# Side-chain substitutions in a minibinder against a pentapeptide repeat protein

The target is a pentapeptide repeat-containing protein from Bacillota.

Target sequence: MIRIESHIEPTILDISSLVGAKLDNLYLHRAILIGQNLQNASLIKTDLRGAELDSANLSNTDLSESSLIVAFIENANLSNARLVNARLIGACLNNANLEYADLTGADIGGTNFKGAKLFGAKLLCHRINEAIFEGTYFDEYTKWPQEFDPISKGAILVDKKQINK

Starting minibinder sequence: MIRLDELKAKFEERFRRFMEKFEDEVDEDMFDLLFDNFFNKIRRKVGSDEIDEELEEKFEKKFEKFLKIIKENLKNPGKIFQKLHKLF

Predicted starting complex, target first:
Amino acid sequence: MIRIESHIEPTILDISSLVGAKLDNLYLHRAILIGQNLQNASLIKTDLRGAELDSANLSNTDLSESSLIVAFIENANLSNARLVNARLIGACLNNANLEYADLTGADIGGTNFKGAKLFGAKLLCHRINEAIFEGTYFDEYTKWPQEFDPISKGAILVDKKQINK
Amino acid sequence: MIRLDELKAKFEERFRRFMEKFEDEVDEDMFDLLFDNFFNKIRRKVGSDEIDEELEEKFEKKFEKFLKIIKENLKNPGKIFQKLHKLF
Repeated sequence: MIRIESHIEPTILDISSLVGAKLDNLYLHRAILIGQNLQNASLIKTDLRGAELDSANLSNTDLSESSLIVAFIENANLSNARLVNARLIGACLNNANLEYADLTGADIGGTNFKGAKLFGAKLLCHRINEAIFEGTYFDEYTKWPQEFDPISKGAILVDKKQINK
Repeated sequence: MIRLDELKAKFEERFRRFMEKFEDEVDEDMFDLLFDNFFNKIRRKVGSDEIDEELEEKFEKKFEKFLKIIKENLKNPGKIFQKLHKLF
């Protein structure tokens, strides 16, 4: 049994680990998941509005069609995560690892990517001009929407081989 | 000294009245989340259940700026969040 705390109400799951768990279609509004290991979990269509996911391991998760509106995701690992059609409006992704993450179709209006790593990520998403990219890192493999200039928005193009390998 | 619950209740009531003035121009679900986000930024910055009068006054000023940002950007929630991130 796992108990996920929340500022709204706790969620009790008949599972032994969050790792690789099937957490689809859940109500995790304002859930407290700071530092939790959710790698490989499925969170498809899950309501994570206002959730606290700071420093969580969300690598290789499927967050497709989830709602992460105003979620706190600072310093989280979202490498290789699927965020296809996710709602990230106003989310705090400061210093998050989004390496190879797929944000195709996501709504990133007002999302804060300061300090985030977007190496190889797919940013073919909505409302990109409303997101914050100042101090965000990307490489030549990062996919941007047509006519969007990340450098003019303060993002930093990096040769990944020169930053710690 | 004021408790953060009391401050939250004050701001939440003022926010509710503010939203009533703009009911037909806003996505209510989005703006309910806006207040929660605003106050959670306060809670995380303070880290305690109480604040002194000087800090309360600072947050009153931030709250007034928060309402102004919403009023000026009613049709553009992404811009609201963009500015809200910079308010703190």

Every structure and every effect on binding described here comes from computation, not from experiment.

## The binder's helices and the target's loops

The K8S+M30S+F81R design is predicted to bind the target far less avidly than the parent sequence, here the starting binder. It has no reliable modelled pose. In the parent, Lys8 of helix 1 lies near the like-charged target Arg30, Met30 of helix 2 rests on target Ile69 and Ile89, and Phe81 of helix 4 covers target Val70, Ile89, Gly90 and Gly110. Shortening Met30 and placing a charge on this nonpolar patch plausibly cost more than any relief of repulsion returns.

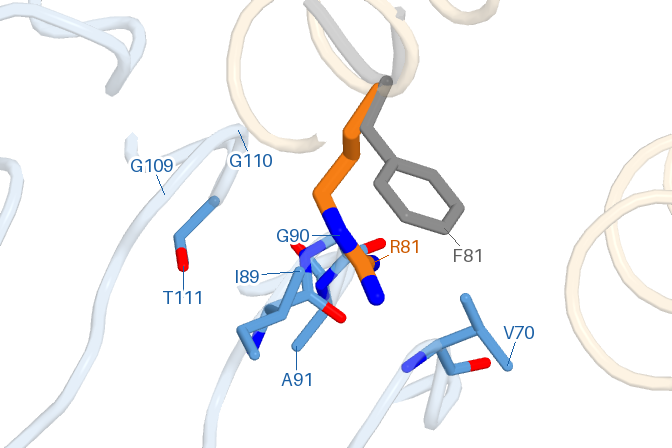
F81R laid onto the parent's pose near target Val70, Ile89, Gly90 and Gly110, with the old side chain gray, the new one orange and target residues blue. These views use one predicted model apiece and draw its polar contacts as dashes; the text follows the consensus of the predictions, so the two can differ.

According to the prediction, N40D+R43W+R44K makes the binder much worse at holding the target. Again, no dependable pose emerges. In the parent's helix 2, Asn40 and Arg44 touch target Phe72, Arg44 forms salt bridges with target Glu52 and Asp54, and Arg43 lies near target Arg30. Lysine preserves the charge at 44, so an aspartate near the acidic pair or a bulky tryptophan at 43 may be responsible, although neither is tested alone.

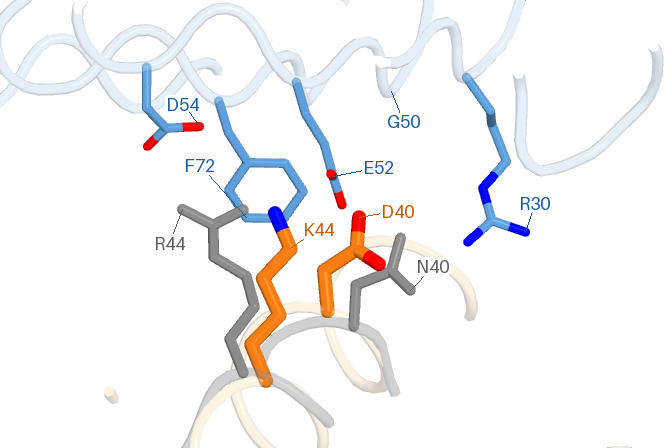
N40D and R44K laid onto the parent's pose near target Glu52, Asp54 and Phe72.

For N37D+R44E, the computed verdict is strongly detrimental. The variant cannot be placed with confidence, but the parent suggests a reason. Glu44 would face the two target carboxylates that Arg44 pairs with, while Asp37 would put a charge where Asn37 meets the nonpolar target Val70.

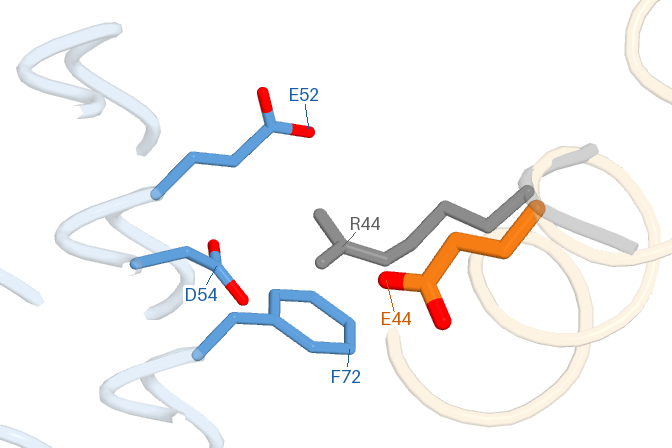
R44E laid onto the parent's pose beside target Glu52, Asp54 and Phe72.

## Helix 4 near target Arg127 and the far end of helix 2

Relative to the parent sequence, P77D makes the predicted interaction with the target stronger. The binder's Pro77, in helix 4, only grazes target Arg127, whereas Asp77 forms a salt bridge with it. This charge pairing is the likeliest source of the gain. Elsewhere, binder Lys86 reaches target Ile132 and binder Met30 leaves target Ile69. The design becomes the parent sequence.

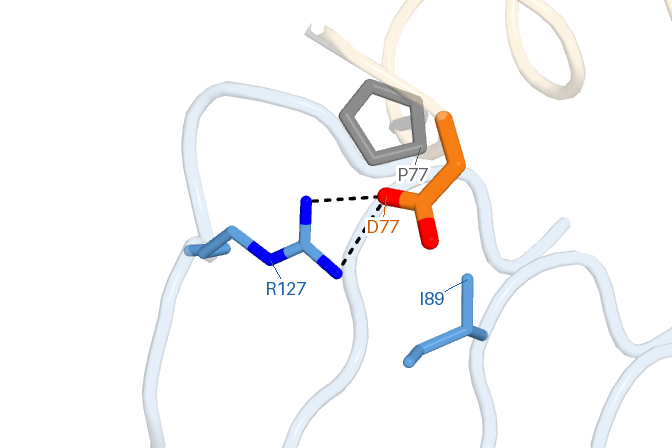
P77D with target Ile89 and Arg127.

Introducing N40M+G78S into the binder is predicted to strengthen binding greatly. Where Asn40 meets only target Phe72, the longer, flexible Met40 also lies against target His7 and Glu52. In helix 4, Gly78 has no side chain and makes only glancing contacts, but Ser78 sits against target Gly109 and Glu130 and hydrogen-bonds to the latter. Both substitutions appear to fill unused space, and the credit cannot be divided. The gain comes even though binder His85 loses a hydrogen bond to the backbone of target Gly90 and the Lys86 contact lapses. Both substitutions are carried forward.

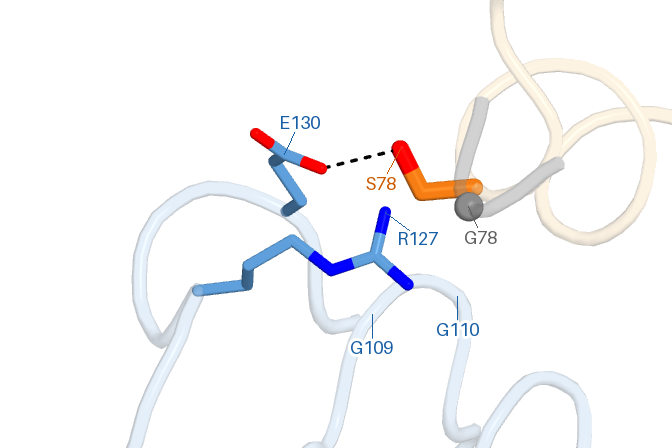
G78S with target Gly109, Gly110, Arg127 and Glu130.

After R43Y+S48T, the binder is expected to show about the same affinity as the parent sequence. Neither position 43 in helix 2 nor position 48 in the following loop contacts the target steadily, before or after substitution, which probably explains the indifference. The parent is retained.

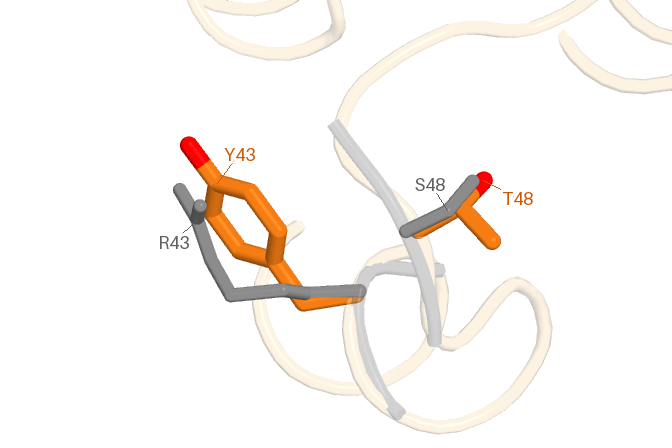
R43Y and S48T, with no target residue close enough to be drawn.

## The target's acidic pair, Phe72 and backbone groups

The R44E+F81H+H85Q design is expected to bind much less avidly than the parent sequence. The model finds no convincing pose. The binder's charge is again reversed opposite target Glu52 and Asp54, and a more polar ring replaces Phe81 on the nonpolar patch. Also replaced is His85 of helix 4, which hydrogen-bonds to the backbone of target Gly110 and touches target Asn112 and Ile132. Repulsion at 44 is a reasonable suspect, since both designs with Glu44 lack a dependable pose.

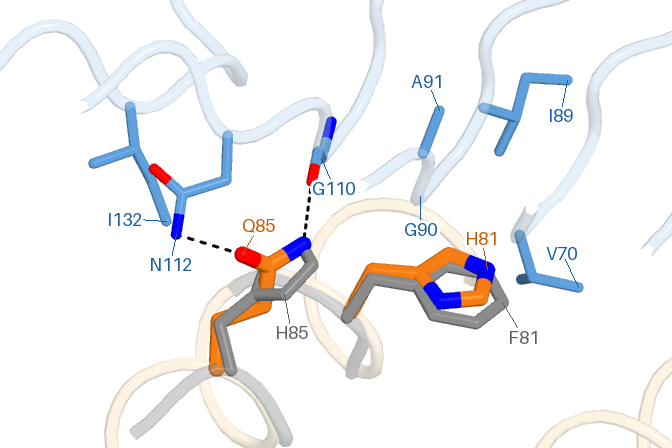
H85Q and F81H with target Val70, Ile89, Gly90, Gly110, Asn112 and Ile132.

The prediction is that N37L+K41M+Q82W leaves the binder worse at holding the target. In helix 2, Leu37 keeps the contact with target Val70 and adds Phe72, but Met41 gives up the contact Lys41 makes with that ring. In helix 4, Trp82 still touches target Ile132 but lacks the hydrogen bond from Gln82 to the backbone of target Glu130. Binder Arg44 also loses its bridge to target Glu52. These losses seem to outweigh a new salt bridge from binder Asp29 to target Arg49 and new contacts from binder His85 to target Gly90 and Cys92.

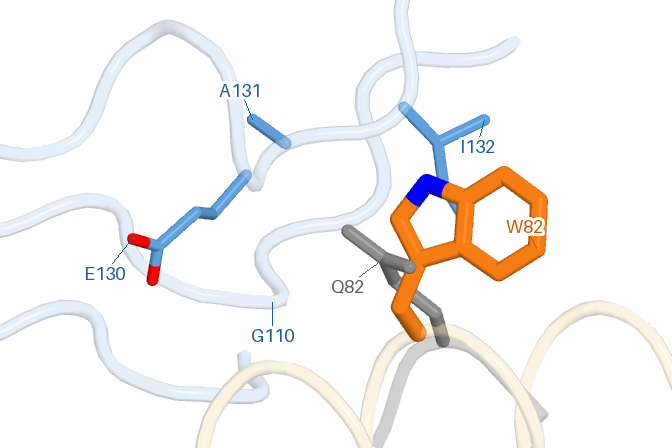
Q82W with target Gly110, Glu130, Ala131 and Ile132.

F39M+D77Y+H85Q is computed to be detrimental. Position 39 in helix 2 has no steady target contact with either residue, and Tyr77 forfeits the salt bridge to target Arg127 without finding another partner. Gln85 keeps the contacts of His85 and adds hydrogen bonds to the backbone of target Gly90 and Ala91. Binder Ser78 and Lys86 also gain contacts, while Phe81 leaves target Gly110. The lost charge pair may matter more than all these additions.

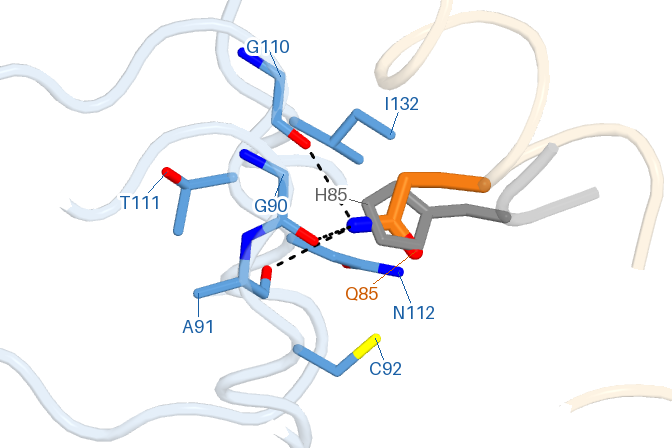
H85Q with target Gly90, Ala91, Gly110, Asn112 and Ile132.

Compared with the parent sequence, L33D+R44M makes the modelled interaction far weaker. Leu33 of helix 2 lies against target Arg49 and Val70, whereas Asp33 keeps Val70, loses Arg49 and hydrogen-bonds to target His29. Met44 still touches target Phe72 but cannot form the salt bridges to Glu52 and Asp54. The likely cost combines lost charge pairing with a carboxylate in a site suited to leucine.

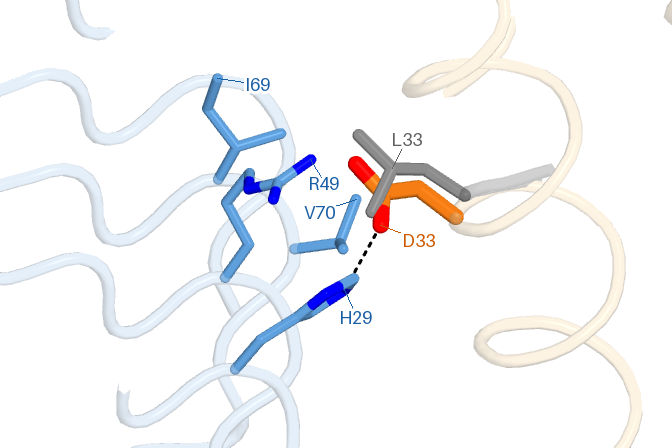
L33D with target His29, Arg49, Ile69 and Val70.

K41P+D77N in the binder is expected to weaken binding severely. Pro41 loses the contact of Lys41 with target Phe72, and proline, lacking a backbone amide hydrogen, may also distort helix 2. Asn77 reduces the salt bridge with target Arg127 to a neutral hydrogen bond. New contacts from binder His85 to target Gly90 and Cys92 apparently do not compensate.

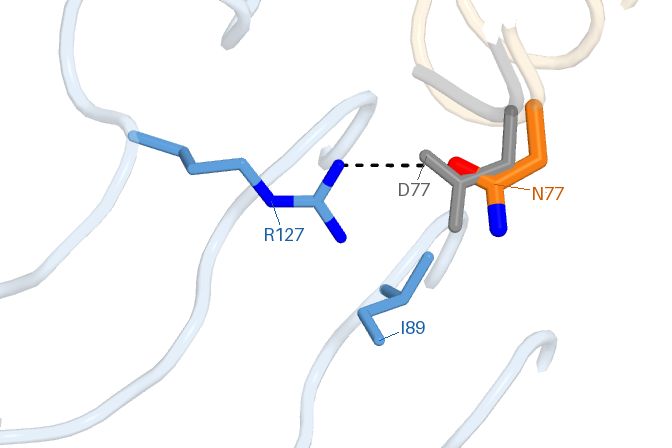
D77N with target Ile89 and Arg127.

## The patch around target Gly90 and the neighbouring charges

With F81I, the binder is predicted to lose affinity relative to the parent sequence. Ile81 retains target Ile89, Gly90 and Gly110 but no longer reaches Val70, while binder Met30 regains target Ile69. This single substitution shows that isoleucine is less favored than phenylalanine in this background, perhaps because it covers the patch less fully.

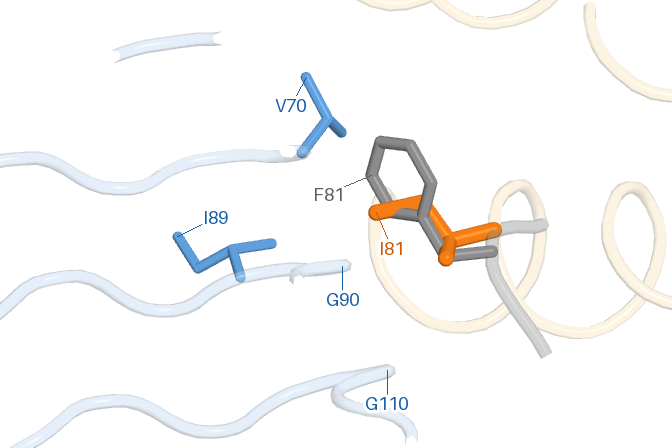
F81I with target Val70, Ile89, Gly90 and Gly110.

The N37Q+F81M design is predicted to bind less avidly than the parent sequence. Met81 keeps target Val70 and both glycines but loses Ile89. Gln37 keeps Val70, adds target Phe72 and hydrogen-bonds to the backbone of target Gly90. Binder His85 also regains its bond to Gly90, and Met30 returns to target Ile69. With so much gained, the contacts do not readily explain the decline.

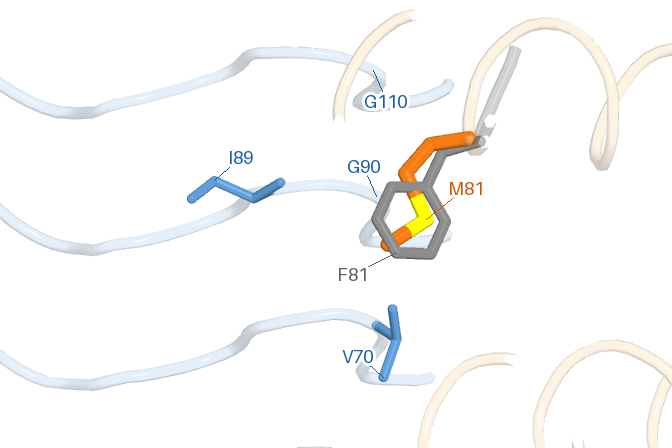
F81M with target Val70, Ile89, Gly90 and Gly110.

According to the model, R44Y+Q82M worsens the binder's hold on the target. Tyr44 stays on target Phe72 but exchanges the salt bridges for a hydrogen bond to target Asp54. Met82 lies against target Glu130, Ala131 and Ile132, without the backbone hydrogen bond that Gln82 makes. Both positions give up polar interactions, which the added nonpolar contact seems unable to replace.

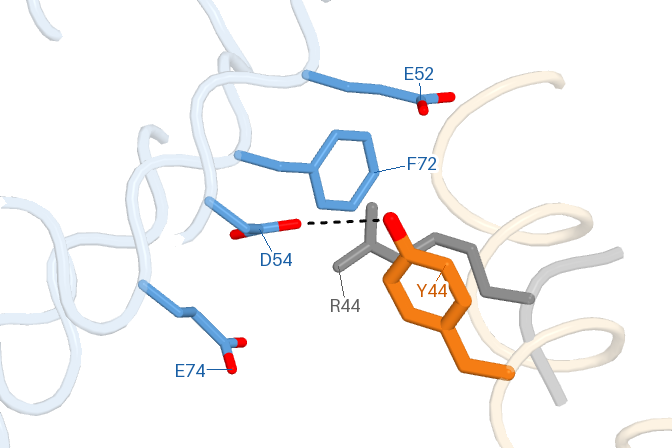
R44Y with target Glu52, Asp54, Phe72 and Glu74.

For K41R+R44K+F81V, the computed verdict is beneficial. Arg41 maintains the contact with target Phe72, and Lys44 preserves both the salt bridges and its own contact with that ring. Val81 touches only target Gly90 and Gly110, giving up Val70 and Ile89. Binder Met30 regains target Ile69, and Ser78 adds a hydrogen bond to the backbone of target Gly110. A smaller residue at 81 might let helix 4 settle closer, but the decline with isoleucine argues against a simple size rule, and no substitution here is isolated. The result does suggest that Lys44 was not the main liability in N40D+R43W+R44K. All three substitutions are kept.

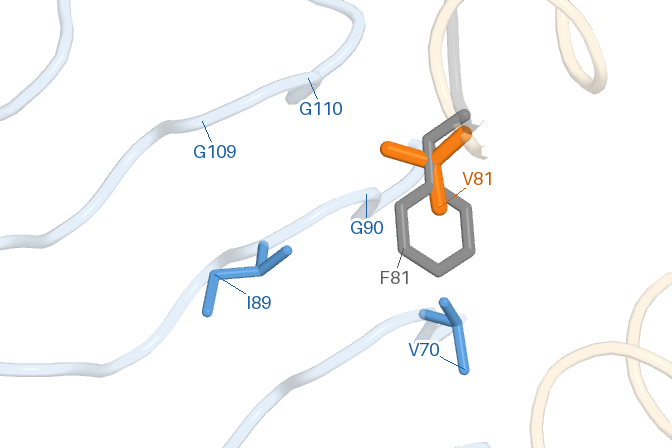
F81V with target Val70, Ile89, Gly90, Gly109 and Gly110.

## What the target asks of a binder

The best design overall carries N40M+K41R+R44K+P77D+G78S+F81V. It has a confidently modelled interface and is predicted to bind far better than the starting binder.

Final sequence: MIRLDELKAKFEERFRRFMEKFEDEVDEDMFDLLFDNFFMRIRKKVGSDEIDEELEEKFEKKFEKFLKIIKENLKNDSKIVQKLHKLF

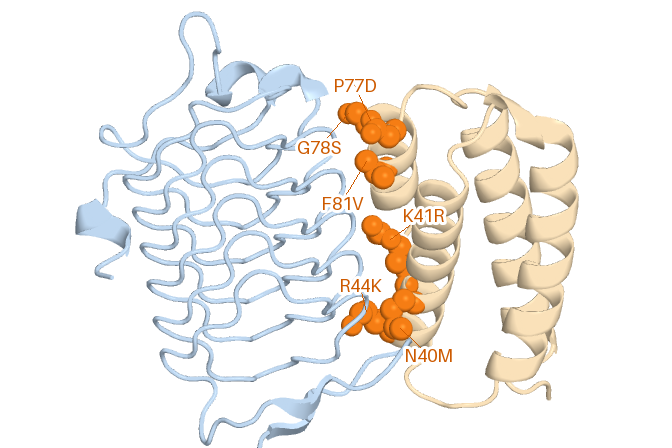
The whole final complex, with the target pale blue, the binder pale orange and side chains that differ from the start as orange spheres.

The predictions favor complementary charges on both contacting helices: lysine or arginine at binder position 44, facing target Glu52 and Asp54, and aspartate at 77, facing target Arg127. In the final model, binder Asp36 also pairs with target Arg30, although that position is never varied.

Along helix 2, they favor nonpolar Met30 and Leu33 against target Ile69 and Val70, with Asn37, Met40 and a long basic residue at 41 around target Phe72. Along helix 4, they favor Ser78, Gln82 and His85, which hydrogen-bond to target Gly110 and Glu130, largely through the target's backbone. Position 81 appears to need a nonpolar residue whose best shape may depend on context: phenylalanine outperforms isoleucine, while valine is supported only alongside Arg41 and Lys44.

Most evidence on what to avoid comes from combined substitutions. The predictions disfavor acidic or neutral residues at 44, loss of the charge at 77, aspartate at 33, 37 or 40, proline within helix 2, polar residues at 81 and hydrophobic replacements for Gln82. Extra contacts offer no assurance of a predicted gain, particularly when a salt bridge is given up in the same design.